# Fitting a minibinder to strands, rings and charges

How can one small protein satisfy backbone hydrogen-bonding groups, greasy side chains and charged residues all at once? That is the problem posed by this site on a SnoaL-like domain-containing protein from Bacteroidota. Polar groups that give up water need new partners, while hydrocarbon surfaces need a close fit.

The target sequence: MQTKEELRNLIDAYAYLGDEKKISEQMGLFTPDATYKVYMNGNLVAETVGTQNLEHEFNGHASQVKTYFTLNGQHTVKIDGASATGVSFSQIKMIRGSEGPDVLTDYSVKYEDTYVLENGKWFIKARIGHFVIVEARPLAQ

The starting binder, 80 residues long: SIEELLYEFDYSYEGFDVNVTVSYSEEEGLILRMYKNGNVIMSFYPRIDKEDIDYSEEALKEAGKEFADFSISDIIHLIQ

This is the structural model for those sequences.
């Protein structure tokens, strides 16, 4: 039970730090060699290896976004000693500027994670984001 | 609702290749979609009703390019 709670806290910290644009802090949730992959409707559209590259890309993304709002949902984990896997679901809203009205983008995401325990602390070793529903529209006044 | 195609083109932005469609439906008005390998990867609903659409090919292509530029930029910098 304690390990399941720690892994829950790990993915909630990911969402909180990302929404607050605390990207340098967010990198501390990962192993230095961690991988991140993005799929959209069966297509691998992006990937990175290592927290230096991930930080660069997340900062680039954050620079385009006025507001992130992430709600984490279900989290199922399978724990095997110092290793674990997880599946979680998130709803992410993003607001970004344009020449016209701001644009609201909605993402419904399924994450497949690998976690590792190192020096008494759990880290994300790999995250695969399946962006299942992706839609954008002008933000209504 | 029935989605009616207005314009379609292939596009590339910063090395990311897509197909872009511009269409409308009675329910949604103007619809922009971006495809990779035949699968939709982004949809944009600008809330432009049928009577307000500029149907010229120049306007449709420009709207599609603007949508694709912003959407591809979002993807290549990794969605969190």
């Amino acid at each position: 039970m304690q390990t399941k709670e720690e892994l829950r806290n790990l993915i909630d910290a990911y969402a909180y730090l990302g929404d607050e644009k605390k990207i340098s802090e967010q990198m501390g949730l990962f192993t230095p060699d961690a991988t991140y992959k993005v799929y959209m409707n069966g297509n691998l559209v992006a990937e990175t290896v290592g927290t230096q590259n991930l930080e660069h890309e997340f900062n680039g993304h954050a620079s385009q976004v006025k507001t992130y709002f992430t709600l984490n949902g279900q989290h199922t984990v399978k724990i095997d000693g110092a290793s674990a896997t997880g599946v979680s679901f998130s709803q992410i809203k993003m607001i970004r500027g344009s020449e016209g009205p701001d644009v609201l983008t909605d993402y419904s995401v399924k994450y497949e994670d690998t976690y590792v325990l190192e020096n008494g602390k759990w880290f994300i070793k790999a995250r695969i984001g399946h962006f299942v529903i992706v839609e954008a529209r002008p933000l209504a006044q | 609702s029935i989605e009616e195609l207005l314009y379609e083109f292939d596009y590339s932005y910063e090395g990311f290749d897509v197909n872009v469609t511009v269409s409308y439906s009675e329910e949604e008005g103007l619809i922009l979609r971006m495809y990779k390998n035949g699968n939709v990867i982004m949809s944009f609903y600008p809330r432009i009703d049928k009577e307000d659409i500029d149907y010229s090919e120049e306007a449709l292509k420009e709207a599609g390019k603007e949508f694709a530029d912003f959407s591809i930029s979002d993807i290549i910098h990794l969605i969190q």

All structures and binding changes here come from computational modelling, and none is measured. Each variant is built on the baseline, the best design so far, and every substitution is in the binder.

## 1. F44L/Y45K

The F44L/Y45K variant is predicted to bind less avidly than the baseline. Both positions lie in the binder's fourth strand. Phe44 rests against the target's Ala136, Arg137 and Pro138, while Tyr45 touches target Glu135 and pairs backbones with Ala136. The variant has no reliable modelled pose. Losing two flat rings may weaken this strand's fit, though the effects cannot be separated.

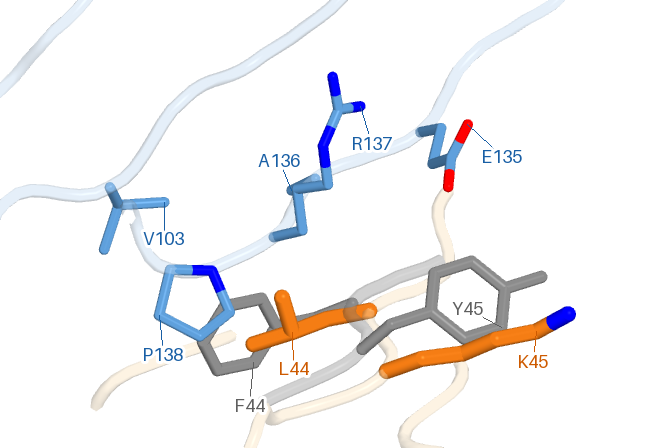
F44L/Y45K near target Glu135 to Pro138, with old side chains in gray, new ones in orange and target residues in blue. Dashes in these pictures mark polar contacts in a single prediction; a bond that most other predictions lack is treated as absent in the text.

## 2. F16I/Y45F

F16I/Y45F versus the baseline: the predicted advantage goes to the baseline. Phe16, in the binder's second strand, originally contacts target Val45. Isoleucine replaces its ring with a smaller, branched group, and Y45F removes a hydroxyl. The model cannot place this variant with confidence, so the responsible change is unclear.

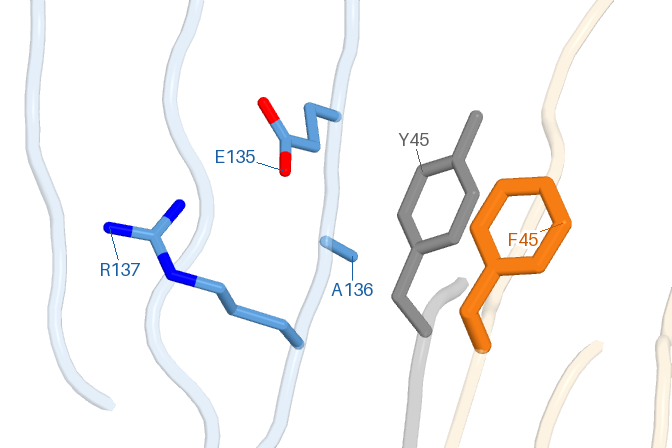
Y45F beside target Glu135, Ala136 and Arg137.

## 3. F44I/F70E

After F44I/F70E, the binder is expected to lose affinity. Ile44 contacts the target's Val134 and Ala136, giving up Arg137 and Pro138. In the binder's helix, Phe70 lies against target Arg96 and Val103 and hydrogen-bonds to Arg96 through the backbone, whereas Glu70 only grazes them. An opposite charge seems a poor replacement for a ring against this arginine, although both substitutions alter the packing.

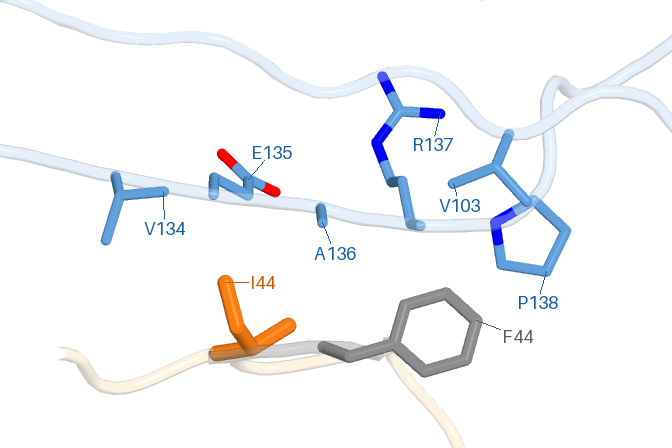
F44I with target Val103 and Val134 to Pro138.

## 4. K36L/I41L

With K36L/I41L in place, the model suggests tighter binding. In the binder's third strand, Leu36 keeps lysine's packing and backbone hydrogen bond with target Asn43. In the fourth, Leu41 meets target Met40 as isoleucine did.

The gains lie elsewhere: binder Ser43 adds a backbone pairing with target Val134, and binder Ser73 and Asp74 gain backbone hydrogen bonds to target Gln64 and His61. The leucines may help the whole binder settle. Both carry forward.

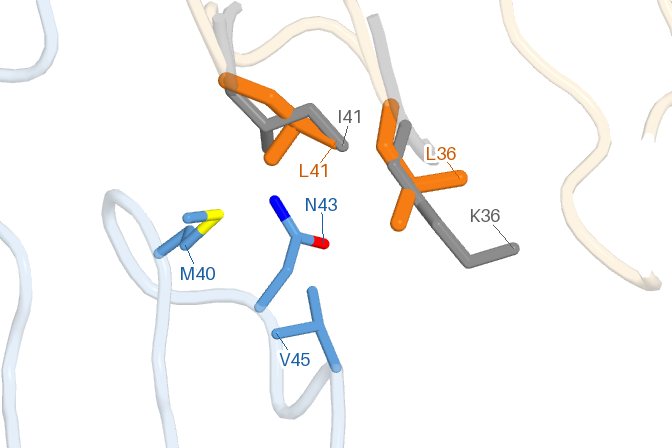
K36L/I41L near target Met40, Asn43 and Val45.

## 5. S73D

Against the baseline, S73D wins on predicted affinity. This helix position keeps its backbone hydrogen bond to target Gln64, while neighbouring Asp74 loses its salt bridge to target Arg96. The contacts do not explain the gain, though extra negative charge near that arginine could help. Asp73 joins the baseline.

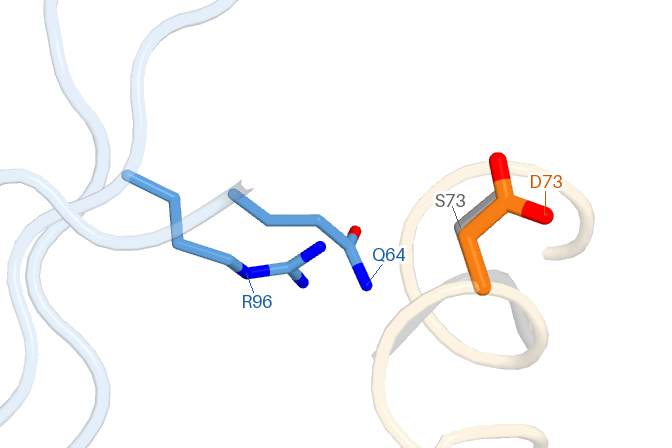
S73D with target Gln64 and Arg96.

## 6. M42Y/D74P

The M42Y/D74P variant is predicted to bind less avidly than the baseline. On the fourth strand, Tyr42 keeps methionine's contact with target Val134, reaches Ala136, and hydrogen-bonds to Thr105 and Tyr107. In the helix, however, Pro74 retains only contact with target Arg96, losing aspartate's hydrogen bonds to His61 and Tyr107. Those losses, or proline's tendency to disrupt helices, may outweigh what tyrosine adds.

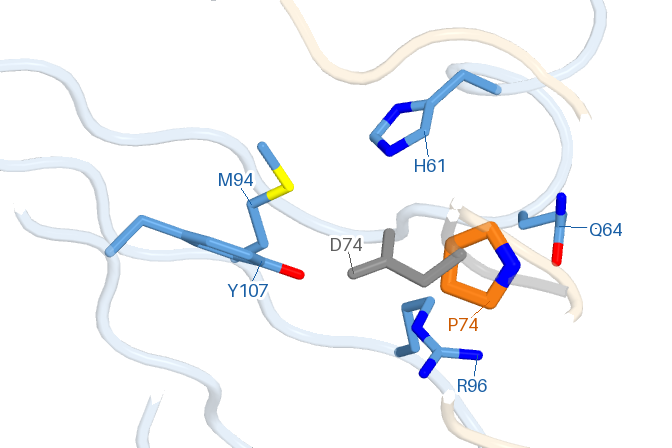
D74P among target His61, Gln64, Arg96 and Tyr107.

## 7. S43H/H77W

Between S43H/H77W and the baseline, the prediction strongly favors the baseline. Binder Ser43 pairs backbones with target Val134 and Ala136, and His77, in the binder's tail, sits against Gly60 and His61 of a target helix. No dependable pose emerges for the variant. Both replacements are bulkier, so crowding at either place is plausible.

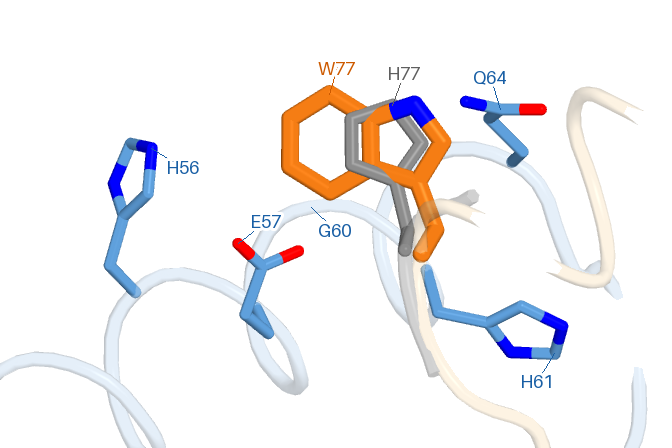
H77W beside target Glu57, Gly60 and His61.

## 8. R47V/F70Q

After R47V/F70Q, the model forecasts a large loss in affinity and leaves the binder's placement uncertain. Arg47, in a binder loop, has no persistent target contact in the baseline. That casts suspicion on glutamine, which cannot reproduce the broad face Phe70 offers target Arg96 and Val103, but Val47 is not cleared.

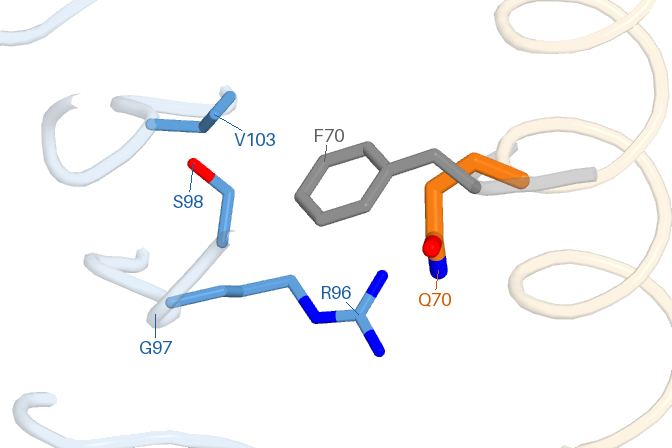
F70Q near target Arg96 and Val103.

## 9. P46W/L78Y

With P46W/L78Y, predicted binding is much weaker. Loop residue Trp46 presses against target Pro138, which proline only brushes. In the tail, Leu78 originally nestles among the target's Tyr36, Ala46, Thr48, Glu57 and Phe58. Tyr78 lands elsewhere, against His61, Gln64, Val65, Met94 and Arg96, and binder Asp74 loses hydrogen bonds to target His61 and Tyr107. The ring may be too large for leucine's niche, displacing the tail.

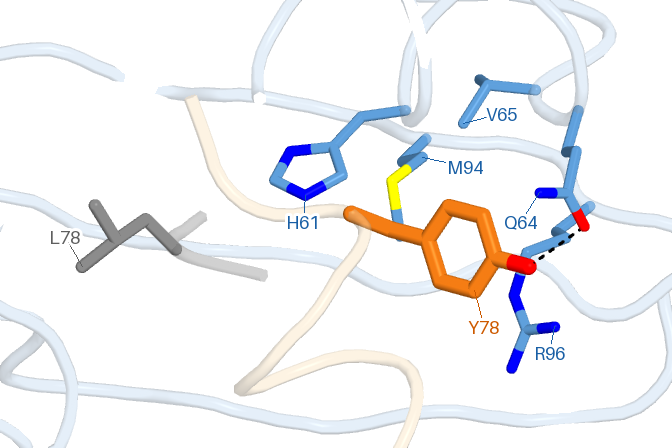
L78Y near target His61, Gln64, Val65, Met94 and Arg96, with the old binder laid onto the new pose.

## 10. N39T/S43D

Against the baseline, N39T/S43D loses heavily on computed affinity. Both changes fall in the fourth strand, where Asn39 hydrogen-bonds to the backbone of target Asn41 and Ser43 pairs with the target strand. The variant's pose is unresolved. Threonine lacks asparagine's amide, and aspartate generally suits strands poorly, so either could disturb this edge.

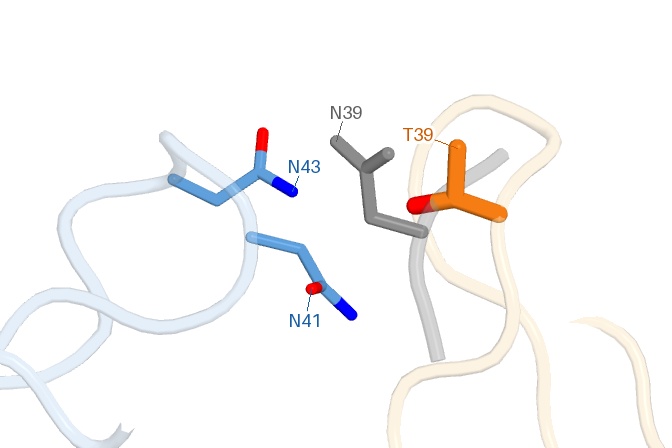
N39T beside target Asn41 and Asn43.

## 11. H77Y/L78M

The H77Y/L78M variant is expected to bind far less avidly than the baseline. Tyr77 keeps contact with target His61 but trades Gly60 for Gln64. Met78 leaves leucine's niche for target Tyr107 and Phe131, and binder Asp73 loses its bond to target Gln64. The tail appears to have shifted into a less favorable arrangement.

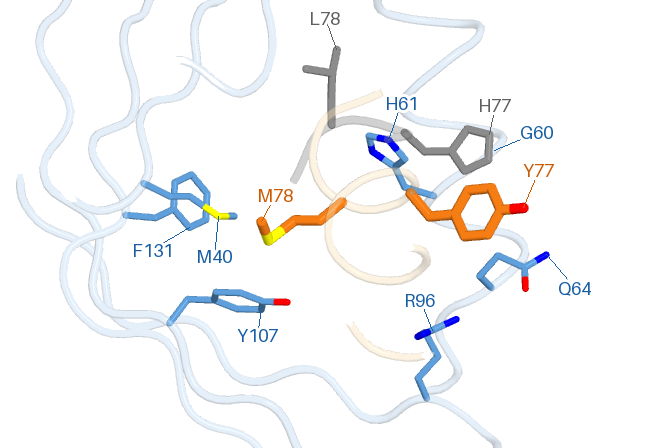
H77Y/L78M with target Gly60, His61, Gln64, Tyr107 and Phe131.

## 12. H77G

H77G versus the baseline: a large predicted advantage to the baseline. Histidine's packing against target Gly60 and His61 gives way to glancing contact with Glu57 and His61. Binder Asp73 and Gln80 also lose backbone hydrogen bonds to target Gln64 and Tyr36, respectively, although Asp74 regains its salt bridge. This lone substitution suggests that histidine steadies the tail, which flexible glycine cannot do.

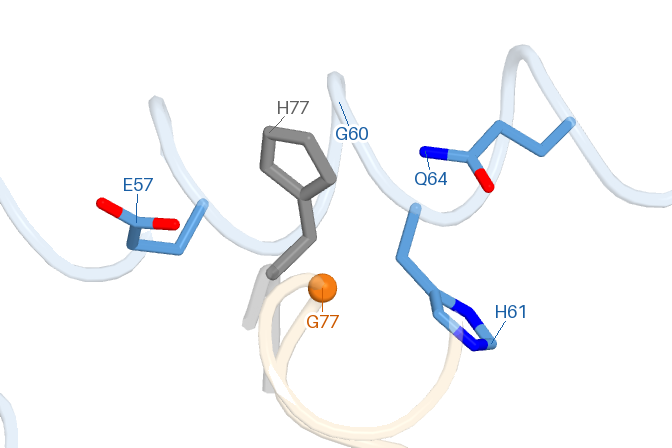
H77G beside target Glu57, Gly60, His61 and Gln64.

## 13. N37S/D74L

After N37S/D74L, affinity is predicted to fall steeply, and no trustworthy pose remains. In the baseline, binder loop residue Asn37 hydrogen-bonds to target Asn43, and Asp74 to target His61 and Tyr107. Serine may be too short to reach, and leucine's side chain cannot hydrogen-bond at all.

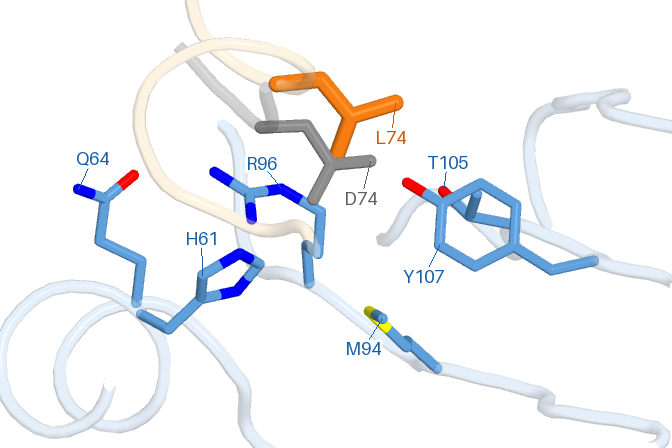
D74L among target His61, Arg96 and Tyr107.

## 14. S71A/L78A

With S71A/L78A in place, the binder is predicted to hold the target more tightly. Ser71 only skims target Arg96, and Ala71 makes no lasting contact, though alanine generally favors helices. Ala78 touches fewer residues than leucine, keeping target Tyr36 and Glu57 and adding a backbone hydrogen bond to the latter.

Nearby, binder Ile79 gains target His61 but loses Tyr107, while binder Gln80 gains target Gly18 but loses its bond to Tyr36. Asp74 recovers its salt bridge. A smaller residue may let the tail seat better, or the helix may be more stable. Both alanines carry forward.

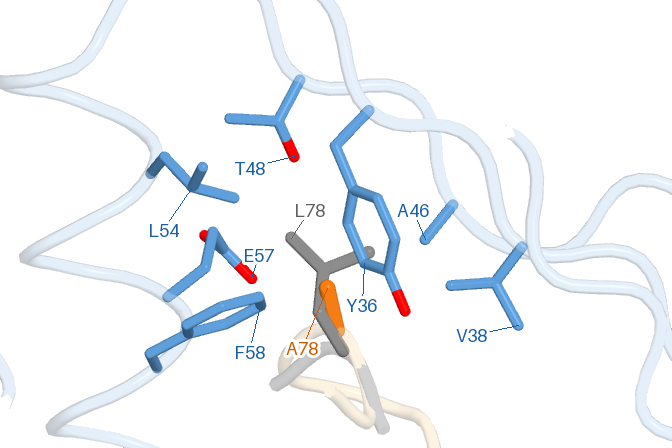
L78A among target Tyr36, Ala46, Thr48, Glu57 and Phe58.

## 15. F44Y

Against the baseline, F44Y roughly ties on predicted affinity. Tyrosine covers the same target residues as phenylalanine: Ala136, Arg137 and Pro138. The ring apparently does the work, with the hydroxyl adding little. The baseline keeps Phe44.

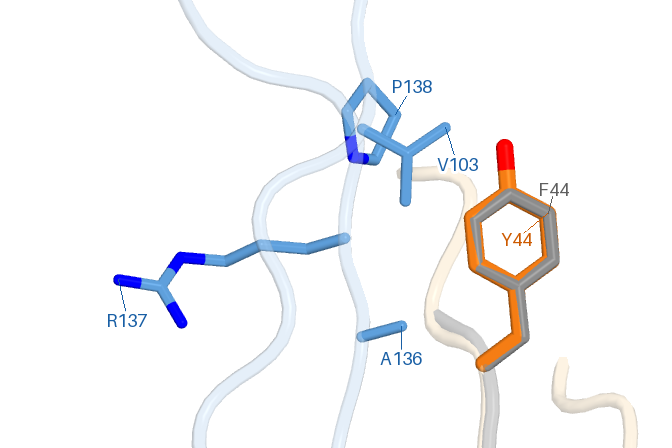
F44Y against target Ala136, Arg137 and Pro138.

## 16. N37Q/F70S

The N37Q/F70S variant is expected to bind far less avidly than the baseline, and its docking is uncertain. Glutamine lengthens the side chain that hydrogen-bonds to target Asn43, while serine removes the ring lying on target Arg96 and Val103. Either could contribute.

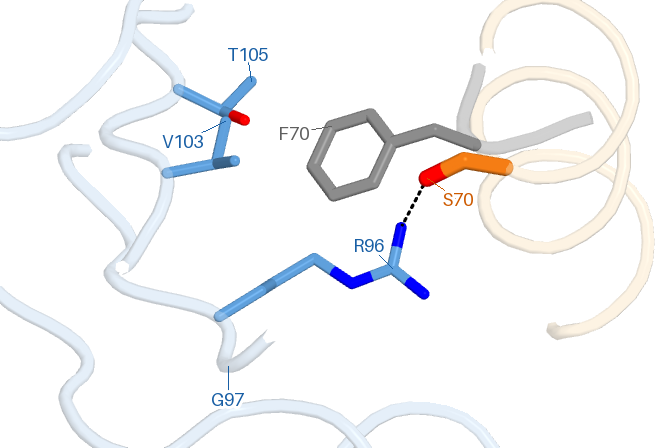
F70S near target Arg96 and Val103.

## What this target wants

The best design is variant 14, carrying K36L/I41L/S71A/S73D/L78A. It is predicted to bind far better than the start, with a confidently modelled interface.

Its sequence: SIEELLYEFDYSYEGFDVNVTVSYSEEEGLILRMYLNGNVLMSFYPRIDKEDIDYSEEALKEAGKEFADFAIDDIIHAIQ

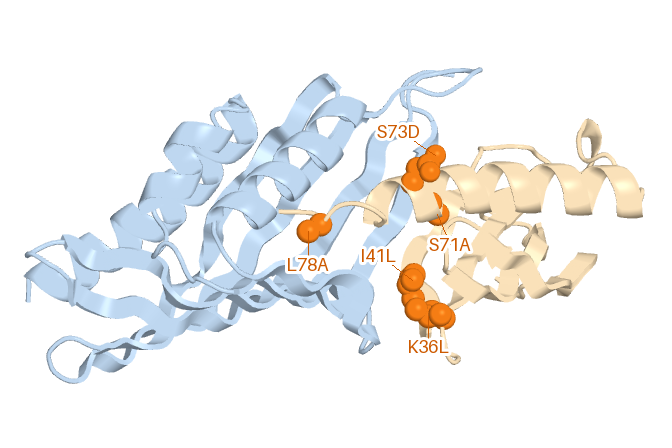
The final complex, with the target in pale blue, the binder in pale orange and side chains that differ from the start as orange spheres.

The predictions favor a binder whose fourth strand pairs with target Val134 and Ala136 through Ser43 and Tyr45, with either phenylalanine or tyrosine at position 44. Beside target Met40 to Asn43, they favor the binder's Leu36 and Leu41 together, with the amides of Asn37 and Asn39 retained.

In the binder's helix, the preferred combination is Phe70 against target Arg96 and Val103, aspartate at 73, and Asp74 bonding to target His61 and Tyr107. The salt bridge to Arg96 is a poor guide, since it returns in both stronger and weaker predicted binders. In the tail, the model favors His77 against the target helix and a small Ala78, tested together with Ala71, while Ile79 and Gln80 supply further packing and hydrogen bonds.

The predictions argue most clearly against glycine at binder position 77. They also discourage non-aromatic residues at 44, polar replacements at 70, proline or leucine at 74, and tyrosine or methionine at 78, although each of these warnings rests on paired substitutions.